Student: The target is a 2OG-Fe(II) oxygenase from Bacteroidota, with this sequence: MTHLFEPLIDGILEKGYGVVDEFLTPDEVTYLRQRLHERHRAGEFREAGIGRAAEPNGQATVEKQIRGDEIVWLDLATATPEETAFLNRIQQFIDYLNQTCYLGLRDYELHYARYPVGTFYRRHLDRFRTDSKRRLSVITYLNDNWQPTDGGQLAVYVPQPGRGTADGTEQTVPIDPIGGRLVCFDSGLLEHEVLPATRDRLSITGWLRTA

The starting nanobody is: QVQLVESGGGPVEAGGSLRLSCAASGRISDRYAFAWFRQAPGKEREFLSVLLWKSGYTSIADSVKGRFTMSRDPAKITVYLQMNGLKPEDTAVYYCAASPNIIFFPLRREDVYDDWGQGTQVTVSS

Predicted starting complex, target first:
């Protein structure tokens, strides 16, 4: 597993975000996508909230002009074997980050996310001023055969180093939501948005949290 | 605040090796990061490697991966840059830098480092 984790750490150290392909094997993507669809057909998804209401135990305050995804929270106590394997891999990543980067991570919160065609999430930071526990944002994609023309990129806004004059310059980096890909970044530092797609956009999204 | 003193630079033939040392004095906490940069004449300072002090975890720039290795000696409070397979284009002043707090983003940028050594010259002849 460390061969997947080190490229993520190196990416954050170099660029402010880490990306690794095949964090999930094709078979794992297929199983988790099928599970996502089963829970959606069972009516378990709800429209996602913003701010404090986006937390697992919060009352949803939905602002579709800001975000349009539907979610269902993963819970280790009720997880299937495939979901448990994924959650355990995320826990291994937490342990590795604590050992190498001394982040003091305590736990995670993760949900399936479904963006219906044309929906989006406007530019934001994941860590809110009233909730400082979110340290690292983690997005793992479940889409099948994604093409660049489908849209749905995660647009990451990376500040560029100044050379003594301009500050506030930034680079916009589009990241395609390719199945099996994991993207991670500091929840309080890196602004990002989800661009609309011409097909449903599927992921497991969440946060590694401190005390 | 730490003081950093680089040593081990000098002339070397192409294909040769050098080991640079950076001795740190002052208080080093578990959250320190140390980095190597270099600057060739007329060029911007280039990141080479970073080491997270407590764990010894290192990250190496692609341009020198496979040739350069960063390490530490906790007893001597020293970090090293082992440079193998040196080329004339490696000719530069090499700098050690330290940051007192691991900001998990981005330790490859020079502006996150508070303390810098004076630099040591490496000259690679063909």

Tutor: All the structures and binding effects we discuss come from computation, not measurement.

Student: Numbering each chain sequentially, would Leu52→Ala in the binder's CDR2 make binding worse or better?

Tutor: Worse, by prediction, so Leu52 stays. Alanine removes most of a hydrophobic side chain, but neither version has a reliable pose from which to read the cause.

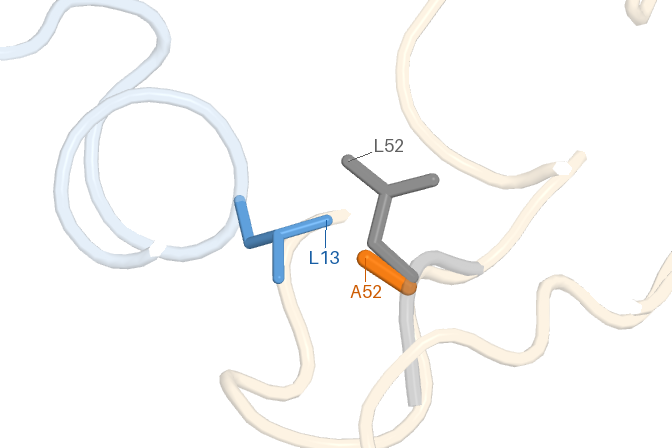
Leu52→Ala near target Leu13, with the old binder laid onto the new pose, the old side chain gray, the new one orange and target residues blue. These views use one predicted model apiece and draw its polar contacts as dashes; the text counts only contacts that most of the models share.

Student: Does Tyr57→Thr, also in CDR2, do anything to binding?

Tutor: Yes, it weakens predicted binding and is dropped. An aromatic ring gives way to a small polar group, but both poses are too uncertain to say what is lost.

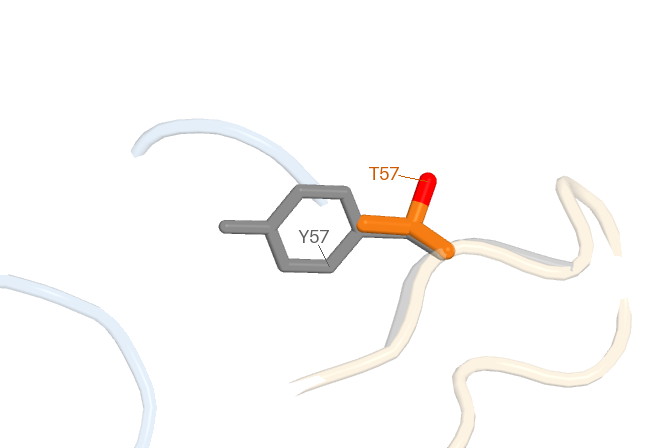
Tyr57→Thr, with the old binder overlaid on the new pose and no target residue close enough to draw.

Student: Does Ser55→Asp in that loop retain, exceed or fall short of the parent sequence's binding?

Tutor: It is predicted to fall short, so the starting design remains the parent sequence. The substitution adds a negative charge, and again no dependable pose explains the result.

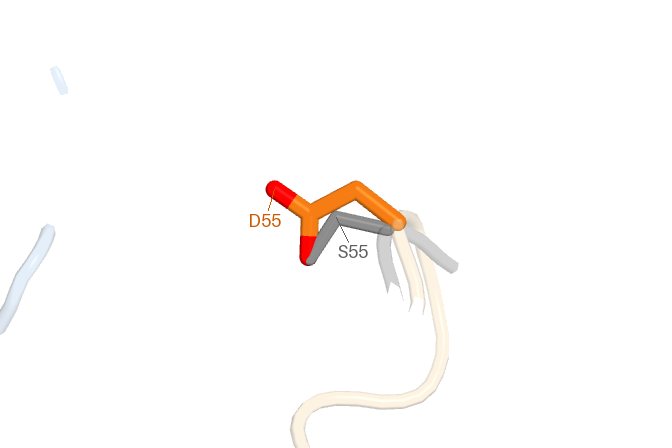
Ser55→Asp, with the old binder overlaid on the new pose and no target residue within drawing range.

Student: Does Arg31→Asp in CDR1 improve the fit with the target?

Tutor: Yes, predicted binding improves, and Asp31 is carried forward. The binder now has a credible pose, although Asp31 makes no consistent contact with the target. Reversing the charge may help through loop shape or overall electrostatics, but that is an inference.

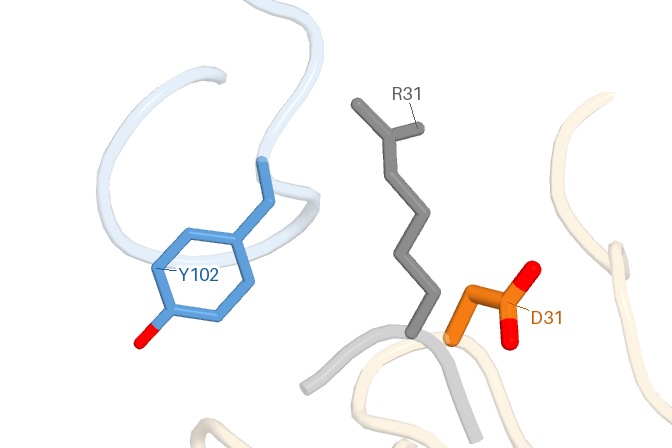
Arg31→Asp, shown with target Tyr102.

Student: On this new parent sequence, would Tyr57→Lys make binding worse or better?

Tutor: Worse, in the prediction, so tyrosine stays. Binder Tyr57 rests against the target's helical residues Glu6, Ile9, Leu13 and Thr100, and hydrogen-bonds to Asp10 and the Glu6 backbone. Lysine might seem suited to those acids, yet the pose becomes uncertain, suggesting that a flexible charged chain cannot replace the ring.

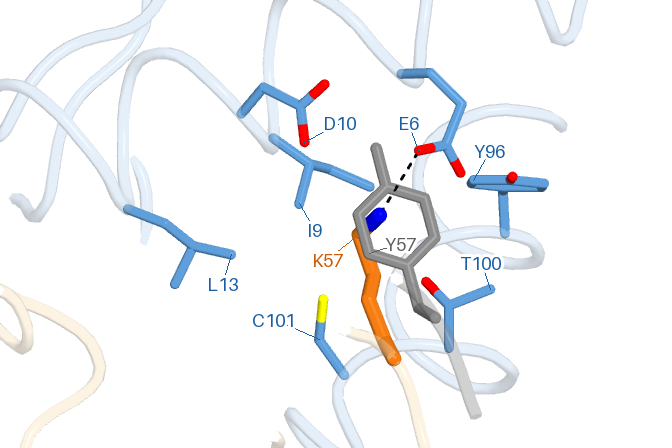
Tyr57→Lys among target Glu6, Ile9, Asp10, Leu13 and Thr100.

Student: Does Leu107→Val in CDR3 affect binding at all?

Tutor: Not really: it is computed to be neutral, and the parent sequence keeps leucine. Both residues lie against target Leu13 and share a backbone-to-backbone hydrogen bond with it, so the smaller hydrophobic side chain appears sufficient.

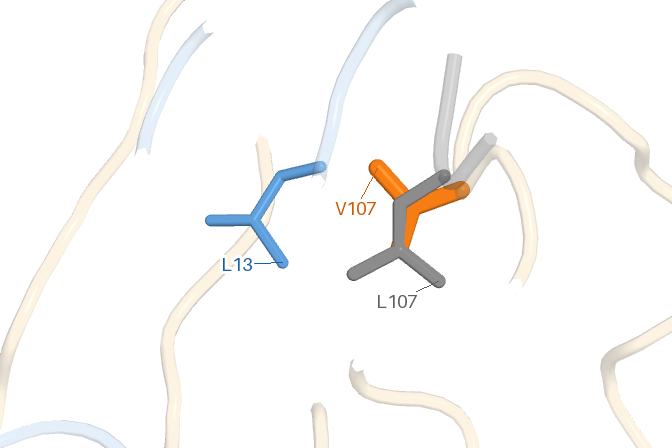
Leu107→Val beside target Leu13.

Student: Does Ile103→Pro + Phe104→Leu + Phe105→Thr in CDR3 match, exceed or fall short of the parent sequence?

Tutor: It exceeds it in predicted binding, and all three are kept. Binder Ile103 has no stable contact, whereas Pro103 meets target Leu103. Binder Leu104 keeps phenylalanine's contacts with target Ile12 and Leu103 and also reaches the strand residues Leu136 and Asp186. Position 105 only grazes the target either way. Proline may stiffen the loop and leucine may fit more snugly, but this round cannot apportion the credit.

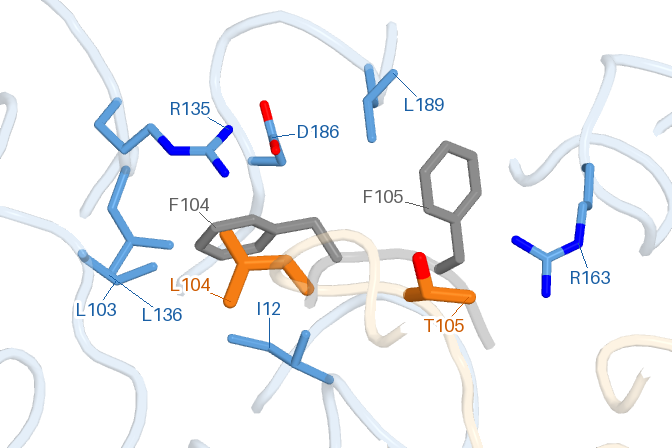
Phe104→Leu + Phe105→Thr with target residues including Ile12, Leu103, Leu136 and Asp186.

Student: Does Leu52→Phe improve complementarity at the interface?

Tutor: Yes, modelled binding improves, and Phe52 joins the parent sequence. Leucine only brushes target Thr100 and Cys101, while phenylalanine packs against both and against Leu13, probably filling space between these helical residues. Elsewhere, binder Arg108 gains a salt bridge to target Asp10, and binder Asp111 a hydrogen bond to the target's Gly162 backbone. Binder Tyr57 loses its bond to target Asp10, and binder Arg109 its packing against target Pro161.

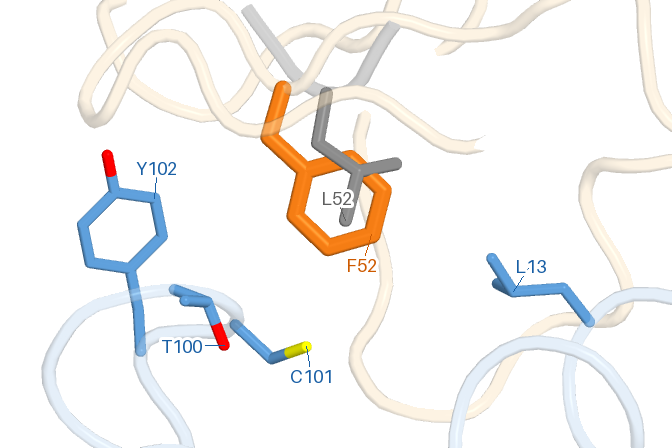
Leu52→Phe with target Leu13, Thr100, Cys101 and Tyr102.

Student: Would Tyr57→Arg make this binder worse or better?

Tutor: Far worse, by prediction, and it is rejected. Tyrosine now lies against target Ile9, Tyr96 and Thr100. Arginine forms salt bridges with target Glu6 and Asp10 but gives up Tyr96. The pose shifts, breaking binder Leu107's backbone bond to target Leu13 and binder Ser55's packing against target Tyr102. The new charge pairs apparently do not repay the disturbed fit.

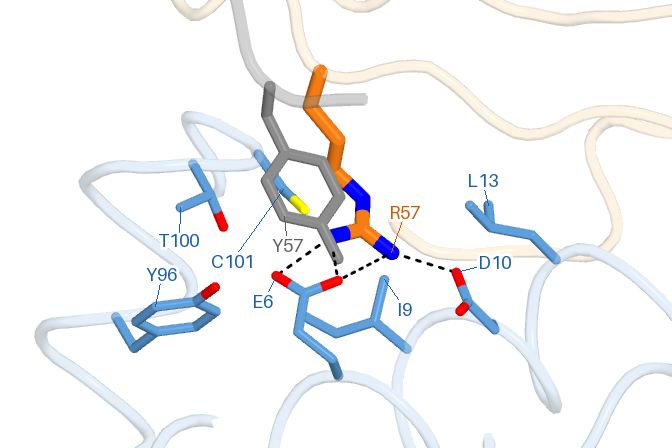
Tyr57→Arg among target Glu6, Ile9, Asp10, Tyr96 and Thr100.

Student: Does Tyr57→Arg + Asn101→Asp + Pro106→Leu change binding at all?

Tutor: Not really: predicted binding is about the same, and the parent sequence stands. Arg57 makes the same trade as before. In CDR3, Asn101 only skims target Tyr102, whereas Asp101 forms a salt bridge with target Arg135, and Leu106 reaches target Leu189 as the pose shifts. Together, the two added substitutions seem to offset the arginine's cost.

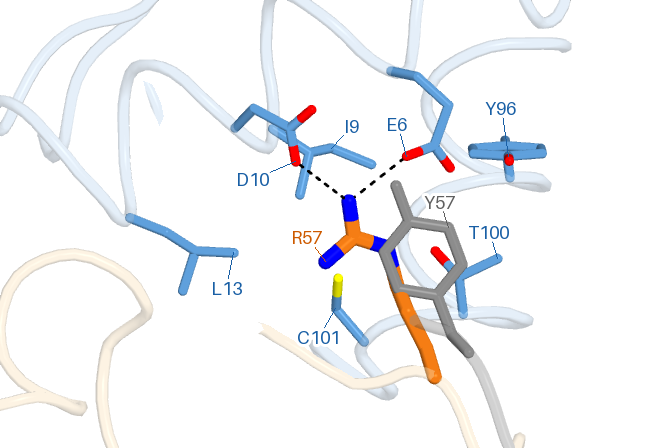
Tyr57→Arg in the triple variant, with target Glu6, Ile9, Asp10 and Thr100.

Student: Does Tyr57→Leu retain the parent sequence's binding, exceed it or fall short?

Tutor: It is predicted to fall far short, so Tyr57 remains. Where tyrosine covers target Ile9, Tyr96 and Thr100, leucine leaves the binder without a trustworthy pose. Hydrophobicity alone seems insufficient, and the site may need the ring's reach, its flat face or its hydroxyl.

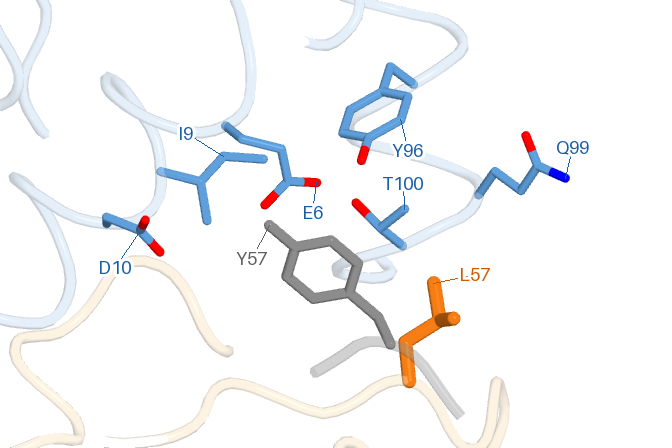
Tyr57→Leu with target residues including Ile9, Tyr96, Gln99 and Thr100.

Student: Does Pro106→Leu alone improve the fit?

Tutor: No, computed binding worsens greatly, and proline stays. Proline lightly touches target Ile12, Leu13 and Glu14, while leucine settles against Leu189. The pose moves, parting binder Tyr57 from target Tyr96 and breaking binder Ser59's hydrogen bond to target Asp10. Proline may therefore matter mainly for loop shape. Since Arg57 and Leu106 each hurt alone, Asp101 is the likely compensator in their combined round, though it is never tried by itself.

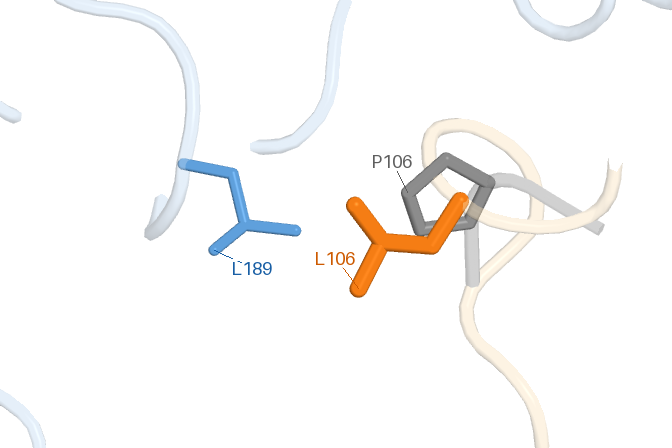
Pro106→Leu near target Leu189, with the old binder overlaid on the new pose.

Student: Would Trp53→Glu + Lys54→Arg + Leu107→Gly make binding worse or better?

Tutor: Worse, according to the prediction, and none is kept. In CDR2, Trp53 has no lasting contact and Glu53 merely grazes target Tyr102. Arg54 leans on that tyrosine as lysine does, adding a hydrogen bond from its own backbone. In CDR3, Gly107 loses leucine's backbone bond and most of its contact with target Leu13, and the pose shifts. Since valine is tolerated there, glycine is a plausible culprit, but it is not isolated.

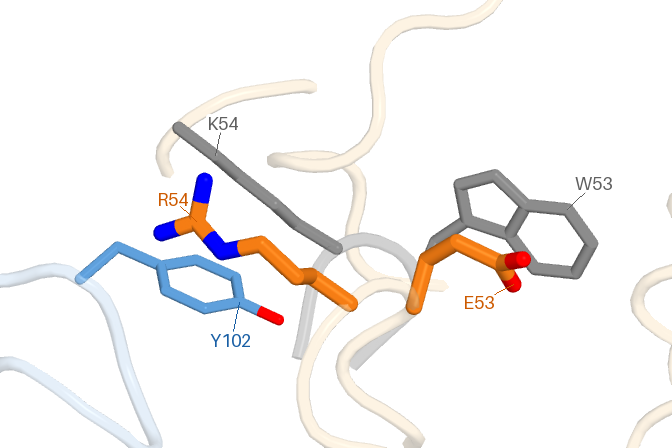
Trp53→Glu + Lys54→Arg beside target Tyr102.

Student: Does Phe52→Leu + Tyr57→Arg + Val112→Ala do anything to binding?

Tutor: Yes, it sharply weakens predicted binding and is discarded. Leu52 keeps target Cys101 but loses Leu13 and Thr100. Arg57 pairs with target Glu6 and Asp10 but loses Tyr96 and Thr100, while binder Arg108 loses its own bridge to Asp10. Position 112 in CDR3 has no steady contact either way. Thinner packing against the helices is the likely cost.

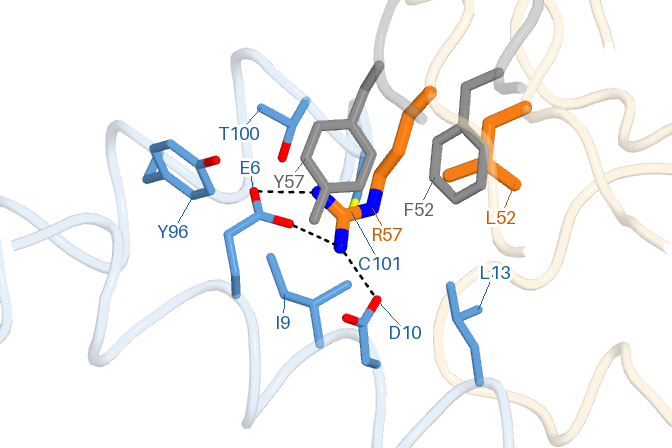
Phe52→Leu + Tyr57→Arg with target Glu6, Asp10, Leu13, Tyr96, Thr100 and Cys101.

Student: Does Arg108→Thr in CDR3 retain, exceed or fall short of the parent sequence's binding?

Tutor: It falls short in the prediction, so arginine stays. Arg108 lies along target Asp10, Leu13 and Glu14, forming salt bridges with both acids and a backbone-to-backbone bond with Leu13. Threonine only brushes Glu14, and the pose shifts. This acidic stretch of helix appears to reward arginine's length and positive charge.

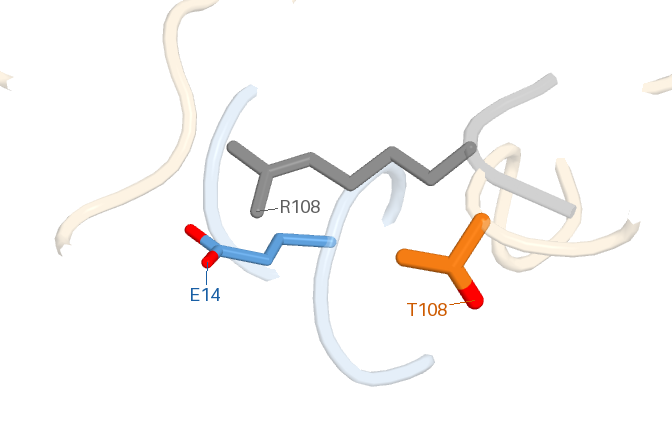
Arg108→Thr near target Glu14, with the old binder overlaid on the new pose.

Student: Does Ala33→Ser + Phe52→Leu + Tyr57→Arg improve complementarity?

Tutor: No, modelled binding is far worse, and the parent sequence is unchanged. Position 33 in CDR1 has no consistent contact before or after. Leu52 again holds only target Cys101, and Arg57 bridges to target Glu6 and Asp10 while leaving Tyr96 and Thr100 in a shifted pose. Losing both aromatic rings probably matters most, though an effect of serine cannot be excluded.

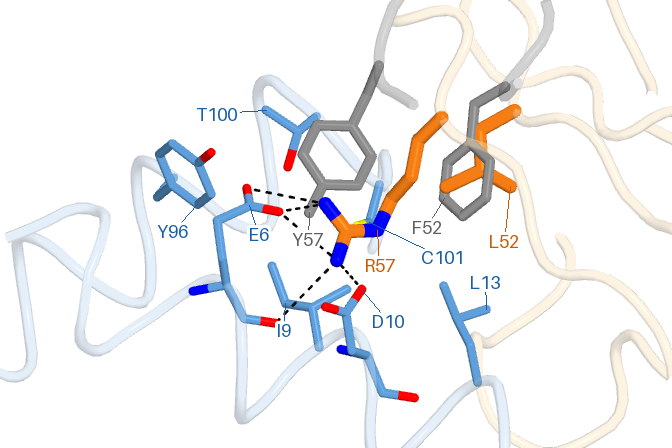
Phe52→Leu + Tyr57→Arg among target Glu6, Ile9, Asp10, Leu13 and Cys101.

Student: Would Tyr57→Ile + Pro103→Asp + Arg109→Leu leave binding worse or better?

Tutor: Far worse, by prediction, and none is adopted. In the parent sequence, Tyr57 covers target Ile9, Tyr96 and Thr100, Pro103 meets target Leu103, and Arg109 makes only glancing contacts. The variant has no reliable pose to compare. Removing the ring and putting a charge at a hydrophobic contact could both contribute.

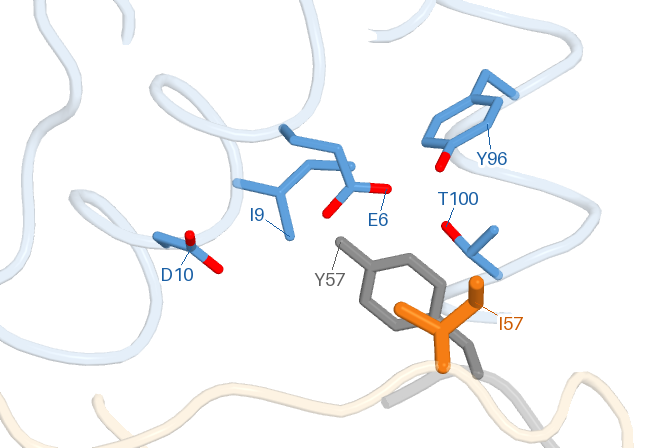
Tyr57→Ile with target Glu6, Ile9, Asp10, Tyr96 and Thr100.

Student: Which design comes out best overall?

Tutor: The one carrying Arg31→Asp + Leu52→Phe + Ile103→Pro + Phe104→Leu + Phe105→Thr. It is predicted to bind far better than the start, with moderate confidence in its interface. Its sequence is: QVQLVESGGGPVEAGGSLRLSCAASGRISDDYAFAWFRQAPGKEREFLSVLFWKSGYTSIADSVKGRFTMSRDPAKITVYLQMNGLKPEDTAVYYCAASPNIPLTPLRREDVYDDWGQGTQVTVSS

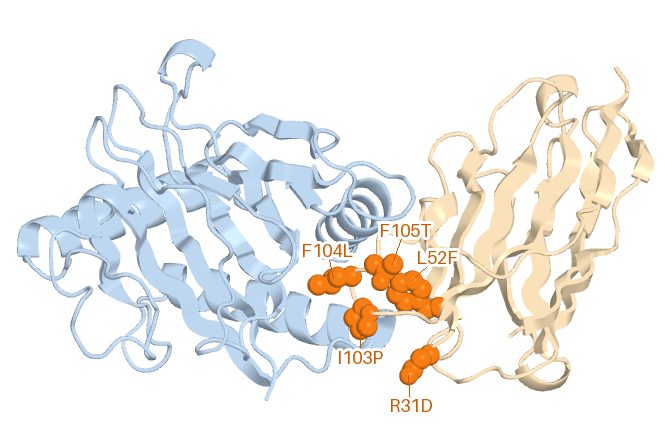
The final complex, with the target pale blue, the binder pale orange and side chains that differ from the start as orange spheres.

Student: What does this target want from a binder?

Tutor: The predictions favor aromatic CDR2 side chains against the target's helices: Phe52 on Leu13, Thr100 and Cys101, and Tyr57 on Ile9, Tyr96 and Thr100. Around them, binder Lys54 and Ser55 meet target Tyr102, and binder Ser59 hydrogen-bonds to target Asp10.

In CDR3, they favor Pro103, Leu104 and Thr105 as a set, with the first two on the patch around target Leu103. Binder position 107 suits leucine or valine against target Leu13, and 108 a long, positive side chain for target Asp10 and Glu14. In CDR1, aspartate is preferred to arginine at 31, apparently for indirect reasons.

They disfavor shrinking binder residue 52, swapping Arg108 for a short neutral residue, introducing Leu106 alone and, most consistently, replacing Tyr57. Even new salt bridges from that position bring no predicted gain when the ring's packing is given up.